# Designing a nanobody against a LytR/AlgR family response regulator

This site posed a mixed chemical problem. A helix presented a phenylalanine among small alanines, the edge of a neighboring strand offered backbone hydrogen bonds, and charged side chains lay around both. A binder had to meet these different surfaces with a single fold. The target was a LytR/AlgR family response regulator transcription factor from an uncultured Acetatifactor species, and the binder was a nanobody.

Target sequence, possibly one domain of the protein: MIGAMLHIAIVDDEQTHRDILTKYIEEWRAREGLEVEVEAFTSSEAFYFAWCGQQCCDVLFLDIMMSGTDGISLAKRLREQGKKLNIIFTTGIADYMQEGYEVEAMHYLLKPLRKEKVWECLE

Starting nanobody: QVQLQESGGGLVQAGGSLRLSCTYSGQTYSIRNMGWFRQAPGKERETVATINRRGGSTQYADAVKGRFTISRDNAKDTVYLEMNSLKPEDTAVYYCASNVRRKRIDYHLNWGQGTQVTVSS

Here is the predicted structure of the unmutated complex.
Amino acid sequence: MIGAMLHIAIVDDEQTHRDILTKYIEEWRAREGLEVEVEAFTSSEAFYFAWCGQQCCDVLFLDIMMSGTDGISLAKRLREQGKKLNIIFTTGIADYMQEGYEVEAMHYLLKPLRKEKVWECLE
Amino acid sequence: QVQLQESGGGLVQAGGSLRLSCTYSGQTYSIRNMGWFRQAPGKERETVATINRRGGSTQYADAVKGRFTISRDNAKDTVYLEMNSLKPEDTAVYYCASNVRRKRIDYHLNWGQGTQVTVSS
């Protein structure tokens, strides 16, 4: 109800990636002393089903290369619905910069993820 | 574990109405939200409507806004989809689904068997 609760979501179909991102974000919130809720989703569909109401999460860490609906496609759908959330793509390759610009991505993170880079995105 | 059971599908004429039901059981505190998907022959599955576990927030696909209503009855552990002004384009298998937490914070979709809705012209 009150305060600056920050809602961070992670969409990645690989458990190890979700786990390490969650760990880095929880360490960041502990250092900053912020109230943060983190939710991880195993697919774009699970995320969309959870967050397609009137309100969306504040920050989305979004894997580009997933089976099913890929991360670029999810981001386009969210922007078409007028969602203004901050999107941070995660990817194993750097070739997606143009696509990220088209969906107004805030940042790109190359895998394997590094804590310092994740924290820079949250600043 | 969450189990889902749908009912209420059938054949109806265009302009008619149907009410789908989804009874849920098991570890229901693990549910973040519930709702309905549908899949027409030869098409991809699409989200139709969602409702959060606490009942305050609903969402609808554009194609069904104003015609479909999702609701829940906590006393009966049931989610409903009331479908009015049905069109032939609404013909599909309708699946109840829930976003369920597996471990601490990992959510995945859990599905029912589906119920056929057929709208004739």

All structures and outcomes here came from computation, and none was measured in an experiment. Residues are numbered sequentially along each chain, without an antibody numbering scheme. In each trial a script made swaps in the baseline, meaning the best design up to that point.

In the starting model, the target's Phe49 was surrounded by binder residues from the framework and all three binding loops (CDRs): Asn33, Phe37, Thr47, Thr50, Ala97 and Leu109. CDR3 also ran along the target's strand, where binder Ile105 and Tyr107 paired with the target backbone. Binder Arg32 and Asp106 formed salt bridges with target Glu39 and Arg18, respectively.

## Trial 1: Ile105Val/Tyr107Phe

Ile105Val/Tyr107Phe came out ahead in the prediction and became the baseline. Both swaps trimmed CDR3 side chains while preserving the backbone pairing. Valine, one carbon smaller than isoleucine, rested against target Thr22 instead of Val38. Phenylalanine kept the ring against target Glu39 and Phe41, although an additional hydrogen bond from its backbone to target Thr42 disappeared.

Elsewhere, binder Lys103 gained a salt bridge with target Asp19. The tyrosine hydroxyl appeared dispensable, and the loop may have settled more comfortably, but neither swap could be credited alone.

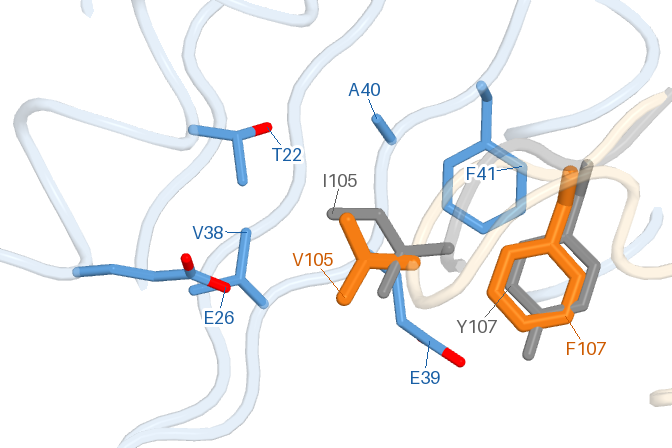
Ile105Val and Tyr107Phe, with old side chains in gray and new ones in orange, are shown beside target Thr22, Val38, Glu39, Ala40 and Phe41 in blue. Here and below, any dashes link polar atoms that lie close in one sampled model; a bond that most other predictions lack is treated as absent in the text.

## Trial 2: Gly35Ala/Ser57Pro

With Gly35Ala/Ser57Pro, predicted affinity fell sharply. Gly35 in CDR1 had only grazed target Phe49, as Ser57 in CDR2 had grazed target Gly53. The variant could not be placed reliably on the target, so its contacts were unknown. Even a methyl group might have crowded the space around the target's ring, or proline might have distorted CDR2 by restricting its backbone.

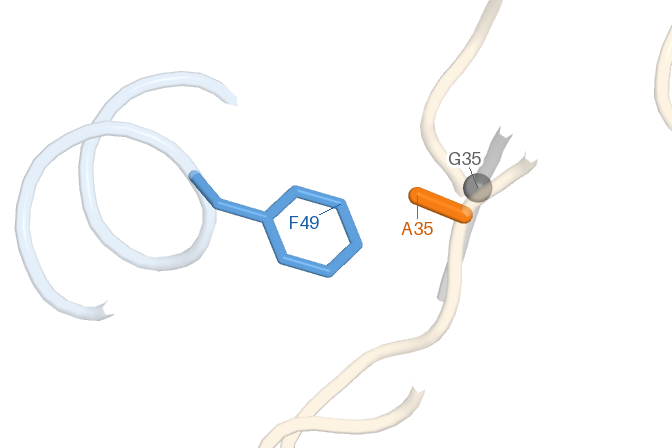
Gly35Ala is shown beside target Phe49.

## Trial 3: Phe107Trp/Leu109Phe

Phe107Trp/Leu109Phe scored far below the baseline. In CDR3, Phe107 had lain against target Glu39 and Phe41, and Leu109 against Glu45, Ala46 and Phe49 on the target helix. No dependable model of the new complex emerged. Both swaps enlarged side chains that were already in contact, so excess bulk at either position was a plausible cause.

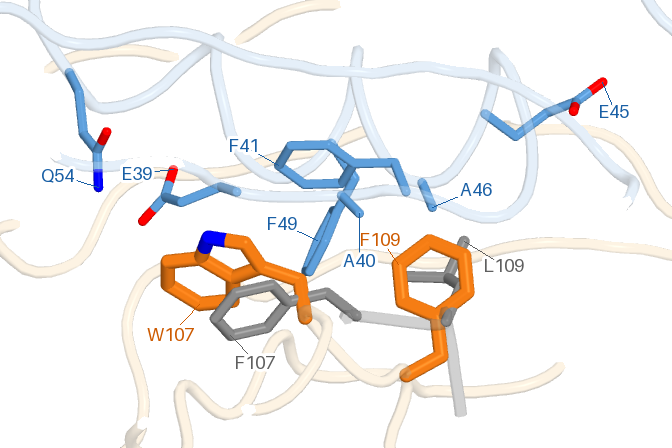
Phe107Trp and Leu109Phe appear with target Glu39, Phe41, Glu45, Ala46 and Phe49.

## Trial 4: Met34Leu/Thr50Leu

The pair Met34Leu/Thr50Leu was computed to be strongly unfavorable. Met34 in CDR1 had made only marginal contact with target Phe49, whereas Thr50 in CDR2 had sat directly against it. The variant's binding arrangement was uncertain. Leucine may have been too large to replace threonine beside the ring, or the methionine swap may have disturbed the nanobody's own packing.

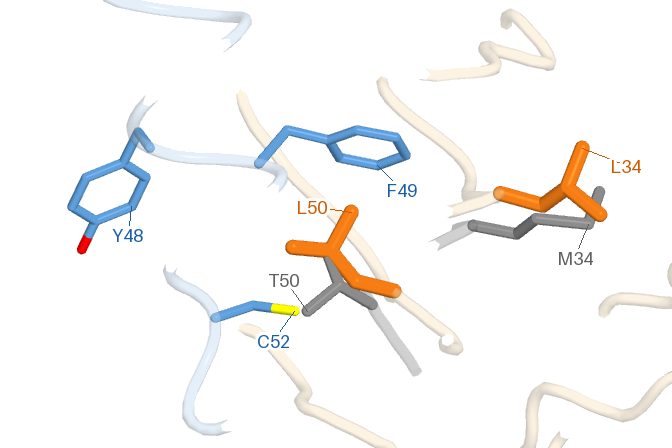
Met34Leu and Thr50Leu are drawn near target Tyr48, Phe49 and Cys52.

## Trial 5: Ser57Thr/Arg104Lys

Ser57Thr/Arg104Lys left predicted affinity essentially unchanged, and the baseline was kept. Binder Ser57 had brushed target Gly53, and Arg104 in CDR3 had formed a salt bridge with target Glu26. Neither replacement held a consistent contact. That bridge therefore seemed to contribute little, as is common when water competes for exposed charges.

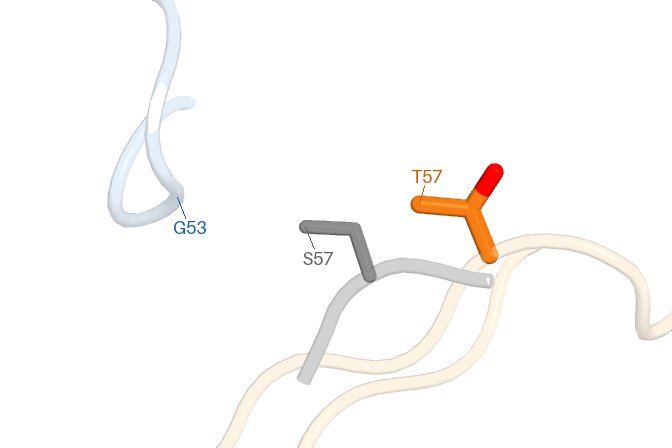
Ser57Thr is shown with target Gly53.

## Trial 6: Gly35Trp/Lys103Asn

The modelled interface deteriorated severely with Gly35Trp/Lys103Asn. Tryptophan put the largest side chain where glycine had adjoined target Phe49, and asparagine removed the CDR3 charge that had paired with target Asp19. Crowding and loss of the salt bridge were both reasonable explanations, but there was no trustworthy structure against which to check them.

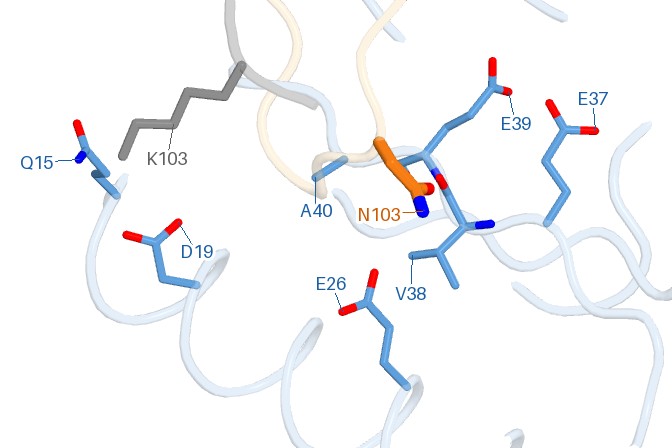
Lys103Asn, with the variant overlaid on the earlier design's pose, is shown with target residues including Gln15 and Asp19.

## Trial 7: Gly35Tyr/Val105Phe

Gly35Tyr/Val105Phe came out far behind in the prediction. Binder Val105 had touched target Thr22 while its backbone bonded to target Ala40. The variant found no well-defined position on the target. An aromatic ring at binder position 105 might have disrupted the strand pairing, while tyrosine at 35 might have competed for the space occupied by target Phe49.

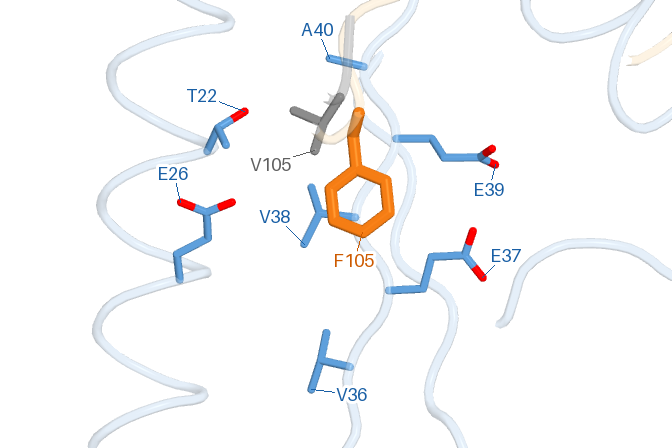
Val105Phe, superimposed on the earlier design's pose, appears with target Thr22, Val38 and Ala40.

## Trial 8: Gly35Asp/His108Asn

Predicted affinity fell steeply after Gly35Asp/His108Asn. The original residues had made only glancing contacts, Gly35 with target Phe49 and His108 in CDR3 with target Thr42, and the new contacts could not be established. Burying a carboxylate beside a nonpolar ring is costly, which made the aspartate the likelier culprit, although it was not tested alone.

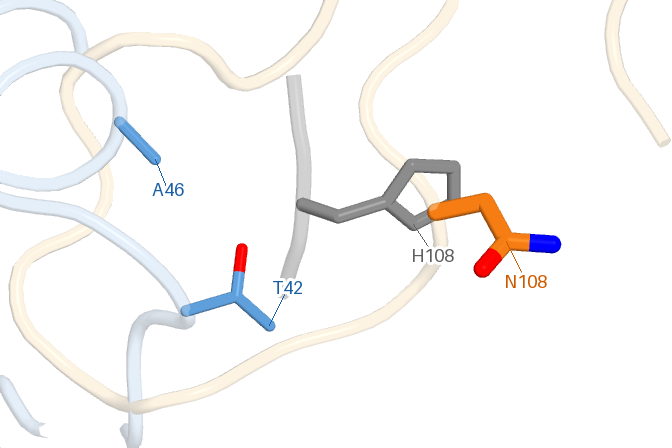
His108Asn, laid over the earlier design's pose, is shown beside target Thr42 and Ala46.

## Trial 9: Asn33Arg/Lys103Arg

Asn33Arg/Lys103Arg scored below the baseline. Asn33 in CDR1 had leaned on target Phe49 and hydrogen-bonded to its backbone, while binder Lys103 had paired with target Asp19. The variant's placement was too uncertain to explain the loss. Arginine preserved the charge at 103 and added one at 33, but its broad guanidinium group may have fitted poorly at either site.

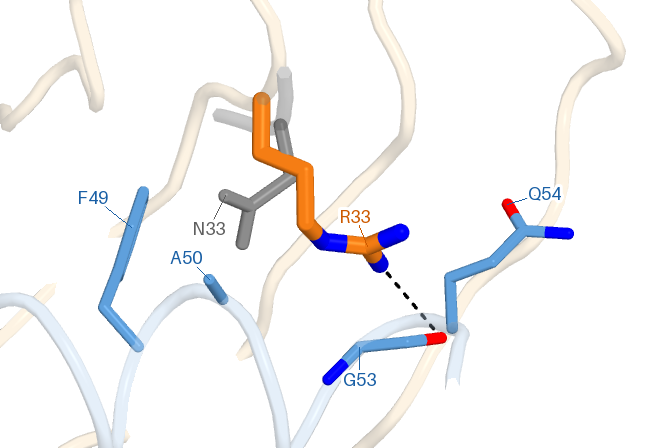
Asn33Arg is drawn with target Phe49, Ala50, Gly53 and Gln54.

## Trial 10: Arg32Lys/Phe107Leu

Arg32Lys/Phe107Leu came out about level in the prediction and was not carried forward. In CDR1, lysine retained the salt bridge with target Glu39 and the contact with target Ala50, losing only the hydrogen bond to that alanine's backbone. Binder Leu107 still covered target Glu39 and Phe41, kept the strand pairing, and restored the extra hydrogen bond to target Thr42. Position 107 apparently did not require an aromatic ring.

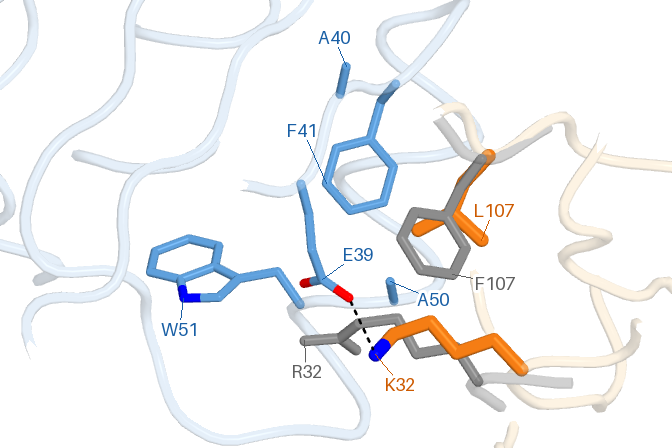
Arg32Lys and Phe107Leu appear beside target Glu39, Ala40, Phe41 and Ala50.

## Trial 11: Asn33Lys/Asn99Leu

The modelled interface improved with Asn33Lys/Asn99Leu, and both swaps entered the baseline. Asn99 in CDR3 had touched target Ala46 and hydrogen-bonded to its backbone. Leucine gave up that bond but reached across target Phe41, Ala46, Phe49 and Ala50, a nonpolar patch suited to a hydrocarbon side chain. Binder Lys33 stayed against target Phe49, with its hydrogen bond now going to the backbone of target Ala50.

Binder Arg32 lost its hold on that alanine. Meanwhile, binder Glu44 gained a salt bridge with target Arg77, and binder Thr47 and Gln59 picked up contacts with target Cys52 and Gln54, respectively. Better nonpolar burial was an attractive explanation, though the leucine's share was not isolated.

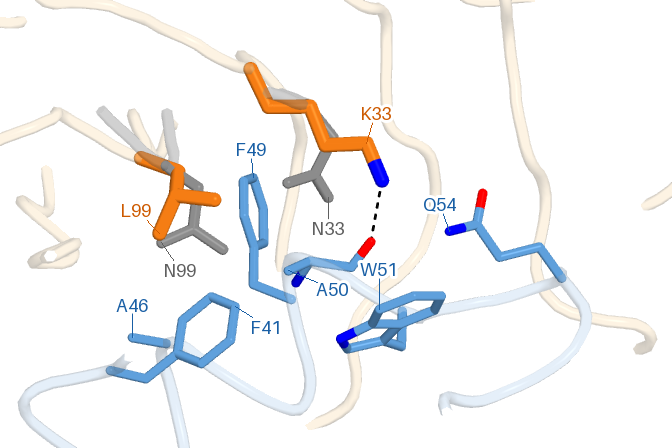
Asn33Lys and Asn99Leu are shown with target Phe41, Ala46, Phe49 and Ala50.

## Trial 12: Leu99Ile/Leu109Ala

Leu99Ile/Leu109Ala was computed to be highly unfavorable. Isoleucine, which branches closer to the backbone than leucine, no longer reached target Phe41. Alanine at 109 kept only target Ala46, letting go of Glu45 and Phe49. Binder Thr47 also lost target Phe49, and binder Gln59 lost target Gln54. Thinner packing around the target's two rings probably accounted for much of the decline.

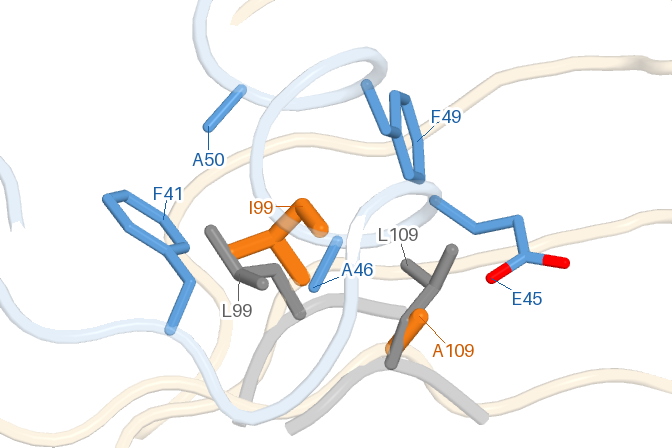
Leu99Ile and Leu109Ala are drawn with target Phe41, Glu45, Ala46, Phe49 and Ala50.

## Trial 13: Lys33Tyr/Leu99Val

The Lys33Tyr/Leu99Val variant scored far below the baseline. Tyrosine lay against target Ala50 and Gln54, without lysine's contact with target Phe49 or its hydrogen bond. The shorter valine retained target Ala46 and Phe49 but lost Phe41 and Ala50. Target Asp19 also lost its bridge to binder Lys103 and ended up near the like-charged binder Asp106. Both packing and electrostatics seemed to suffer.

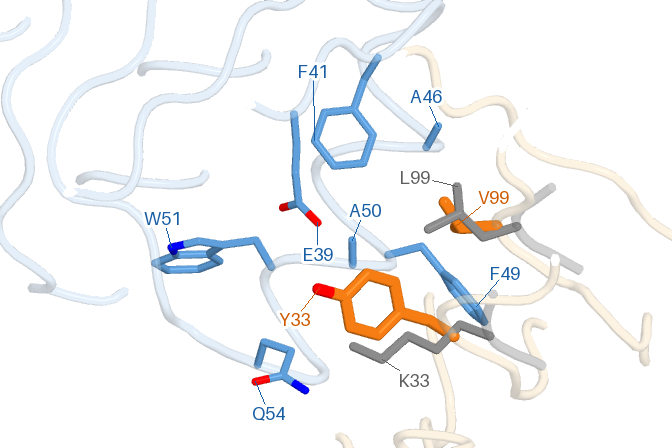
Lys33Tyr and Leu99Val appear with target Phe41, Ala46, Phe49, Ala50 and Gln54.

## Trial 14: Arg102Ile/His108Asp

Predicted affinity rose with Arg102Ile/His108Asp, making this CDR3 variant the baseline. By this stage binder His108 had been hydrogen-bonding to target Thr42, and aspartate both kept that bond and fitted snugly against the threonine. Binder Arg102 had lacked a stable partner, while isoleucine lightly touched target Arg18 and Thr42.

Both swaps made the loop less positive, which may have helped near target Arg18. However, binder Asp106 also came close to target Asp19, a potentially repulsive pairing, so the contacts explained the gain only in part.

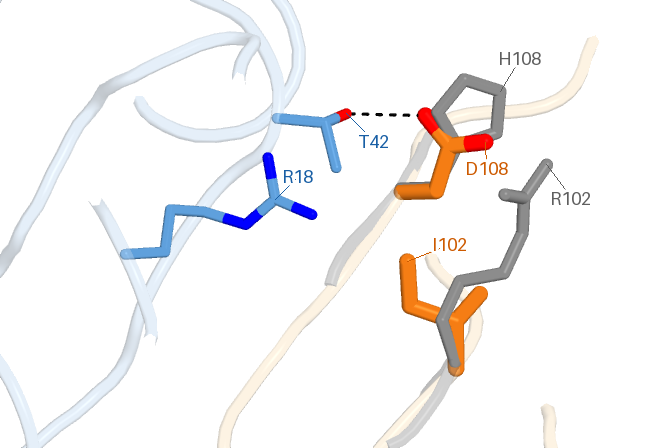
Arg102Ile and His108Asp are shown beside target Arg18 and Thr42.

## Trial 15: Lys33Ile/Gly35Ile

With Lys33Ile/Gly35Ile, the modelled interface deteriorated greatly. Binder Ile33 touched target Gln54, abandoning lysine's contacts with target Phe49 and Ala50. Binder Ile35 did press against target Phe49, but binder Thr50, Ala97 and Leu99 all lost contact with that ring. This suggested that a side chain at 35 displaced the ring from its pocket, so that a new contact came at the expense of established ones.

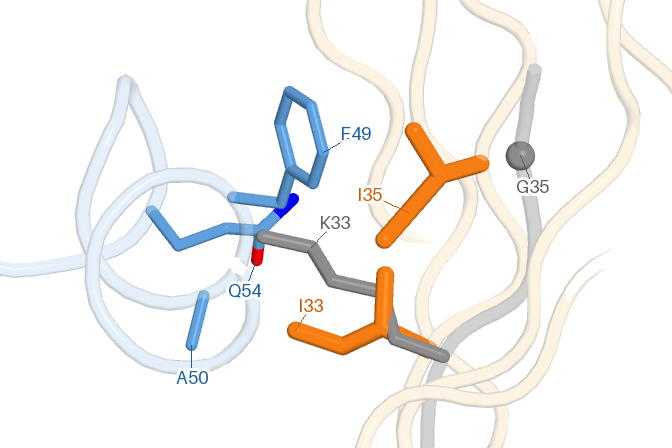
Lys33Ile and Gly35Ile are drawn with target Phe49, Ala50 and Gln54.

## Trial 16: Val105Pro/Leu109Ile

Val105Pro/Leu109Ile was computed to be roughly neutral, and the baseline stood. Proline kept the contact with target Thr22, added Val38, and preserved the backbone bond to target Ala40. Although proline has no amide hydrogen, its carbonyl can still accept a hydrogen bond. Binder Ile109 held target Ala46 and Phe49 but released Glu45.

Binder Lys33 gained a bond to the backbone of target Phe49, while binder Thr47 lost that residue and binder Arg104 lost its bridge to target Glu26. The gains and losses appeared to cancel.

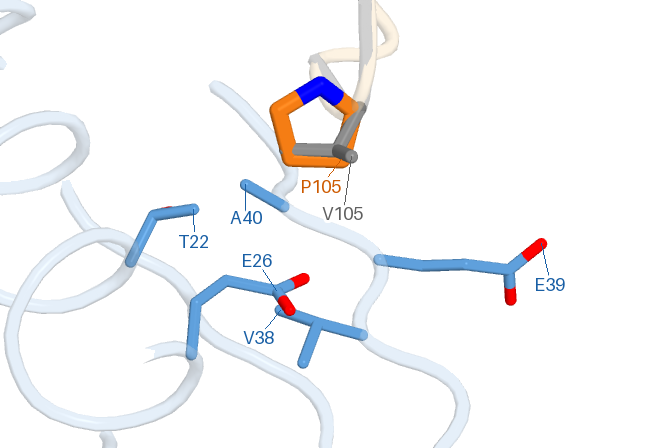
Val105Pro is shown with target Thr22, Glu26, Val38 and Ala40.

## What this target wanted from a binder

The best design came from trial 14 and carried Asn33Lys/Asn99Leu/Arg102Ile/Ile105Val/Tyr107Phe/His108Asp. It came out far ahead of the starting nanobody in the prediction, and its interface was modelled with confidence.

Final nanobody: QVQLQESGGGLVQAGGSLRLSCTYSGQTYSIRKMGWFRQAPGKERETVATINRRGGSTQYADAVKGRFTISRDNAKDTVYLEMNSLKPEDTAVYYCASLVRIKRVDFDLNWGQGTQVTVSS

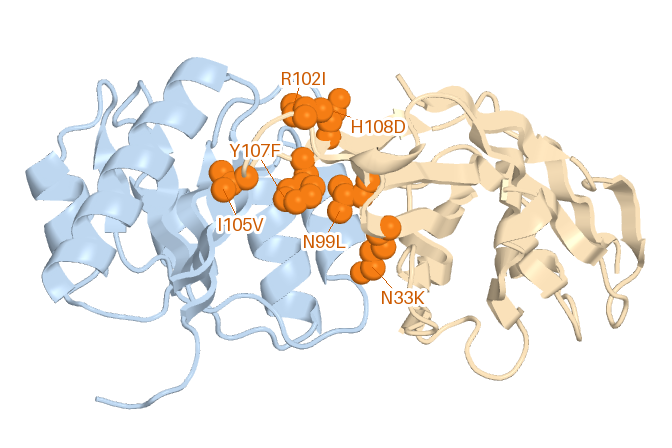
The whole final complex is shown with the target in pale blue, the binder in pale orange, and side chains that differ from the start as orange spheres.

The predictions favored a fitted pocket around target Phe49, lined by binder Lys33, Thr47, Thr50, Ala97, Leu99 and Leu109. Leucine at 99 had the reach to touch target Phe41 as well, and lysine at 33 combined a slender hydrocarbon stem with a hydrogen-bonding tip. Position 109 accepted leucine or isoleucine. Binder position 35 seemed best left as glycine, since every variant that filled it fell far behind, although each also carried a second swap.

Along the strand, the predictions favored CDR3 backbone pairing with target Ala40 and Thr42. Suitable binder residues were a compact valine or proline at 105, a nonpolar phenylalanine or leucine at 107, and aspartate at 108 together with isoleucine at 102. Around this core, binder Arg32, Lys103 and Asp106 complemented target Glu39, Asp19 and Arg18, while the bridge from binder Arg104 appeared expendable.

The changes to avoid, judging from paired swaps, were added bulk at binder positions 35 and 50, larger aromatic side chains at 105, 107 and 109, and replacements at 33, 99 or 109 that gave up contact with the target's Phe41 or Phe49.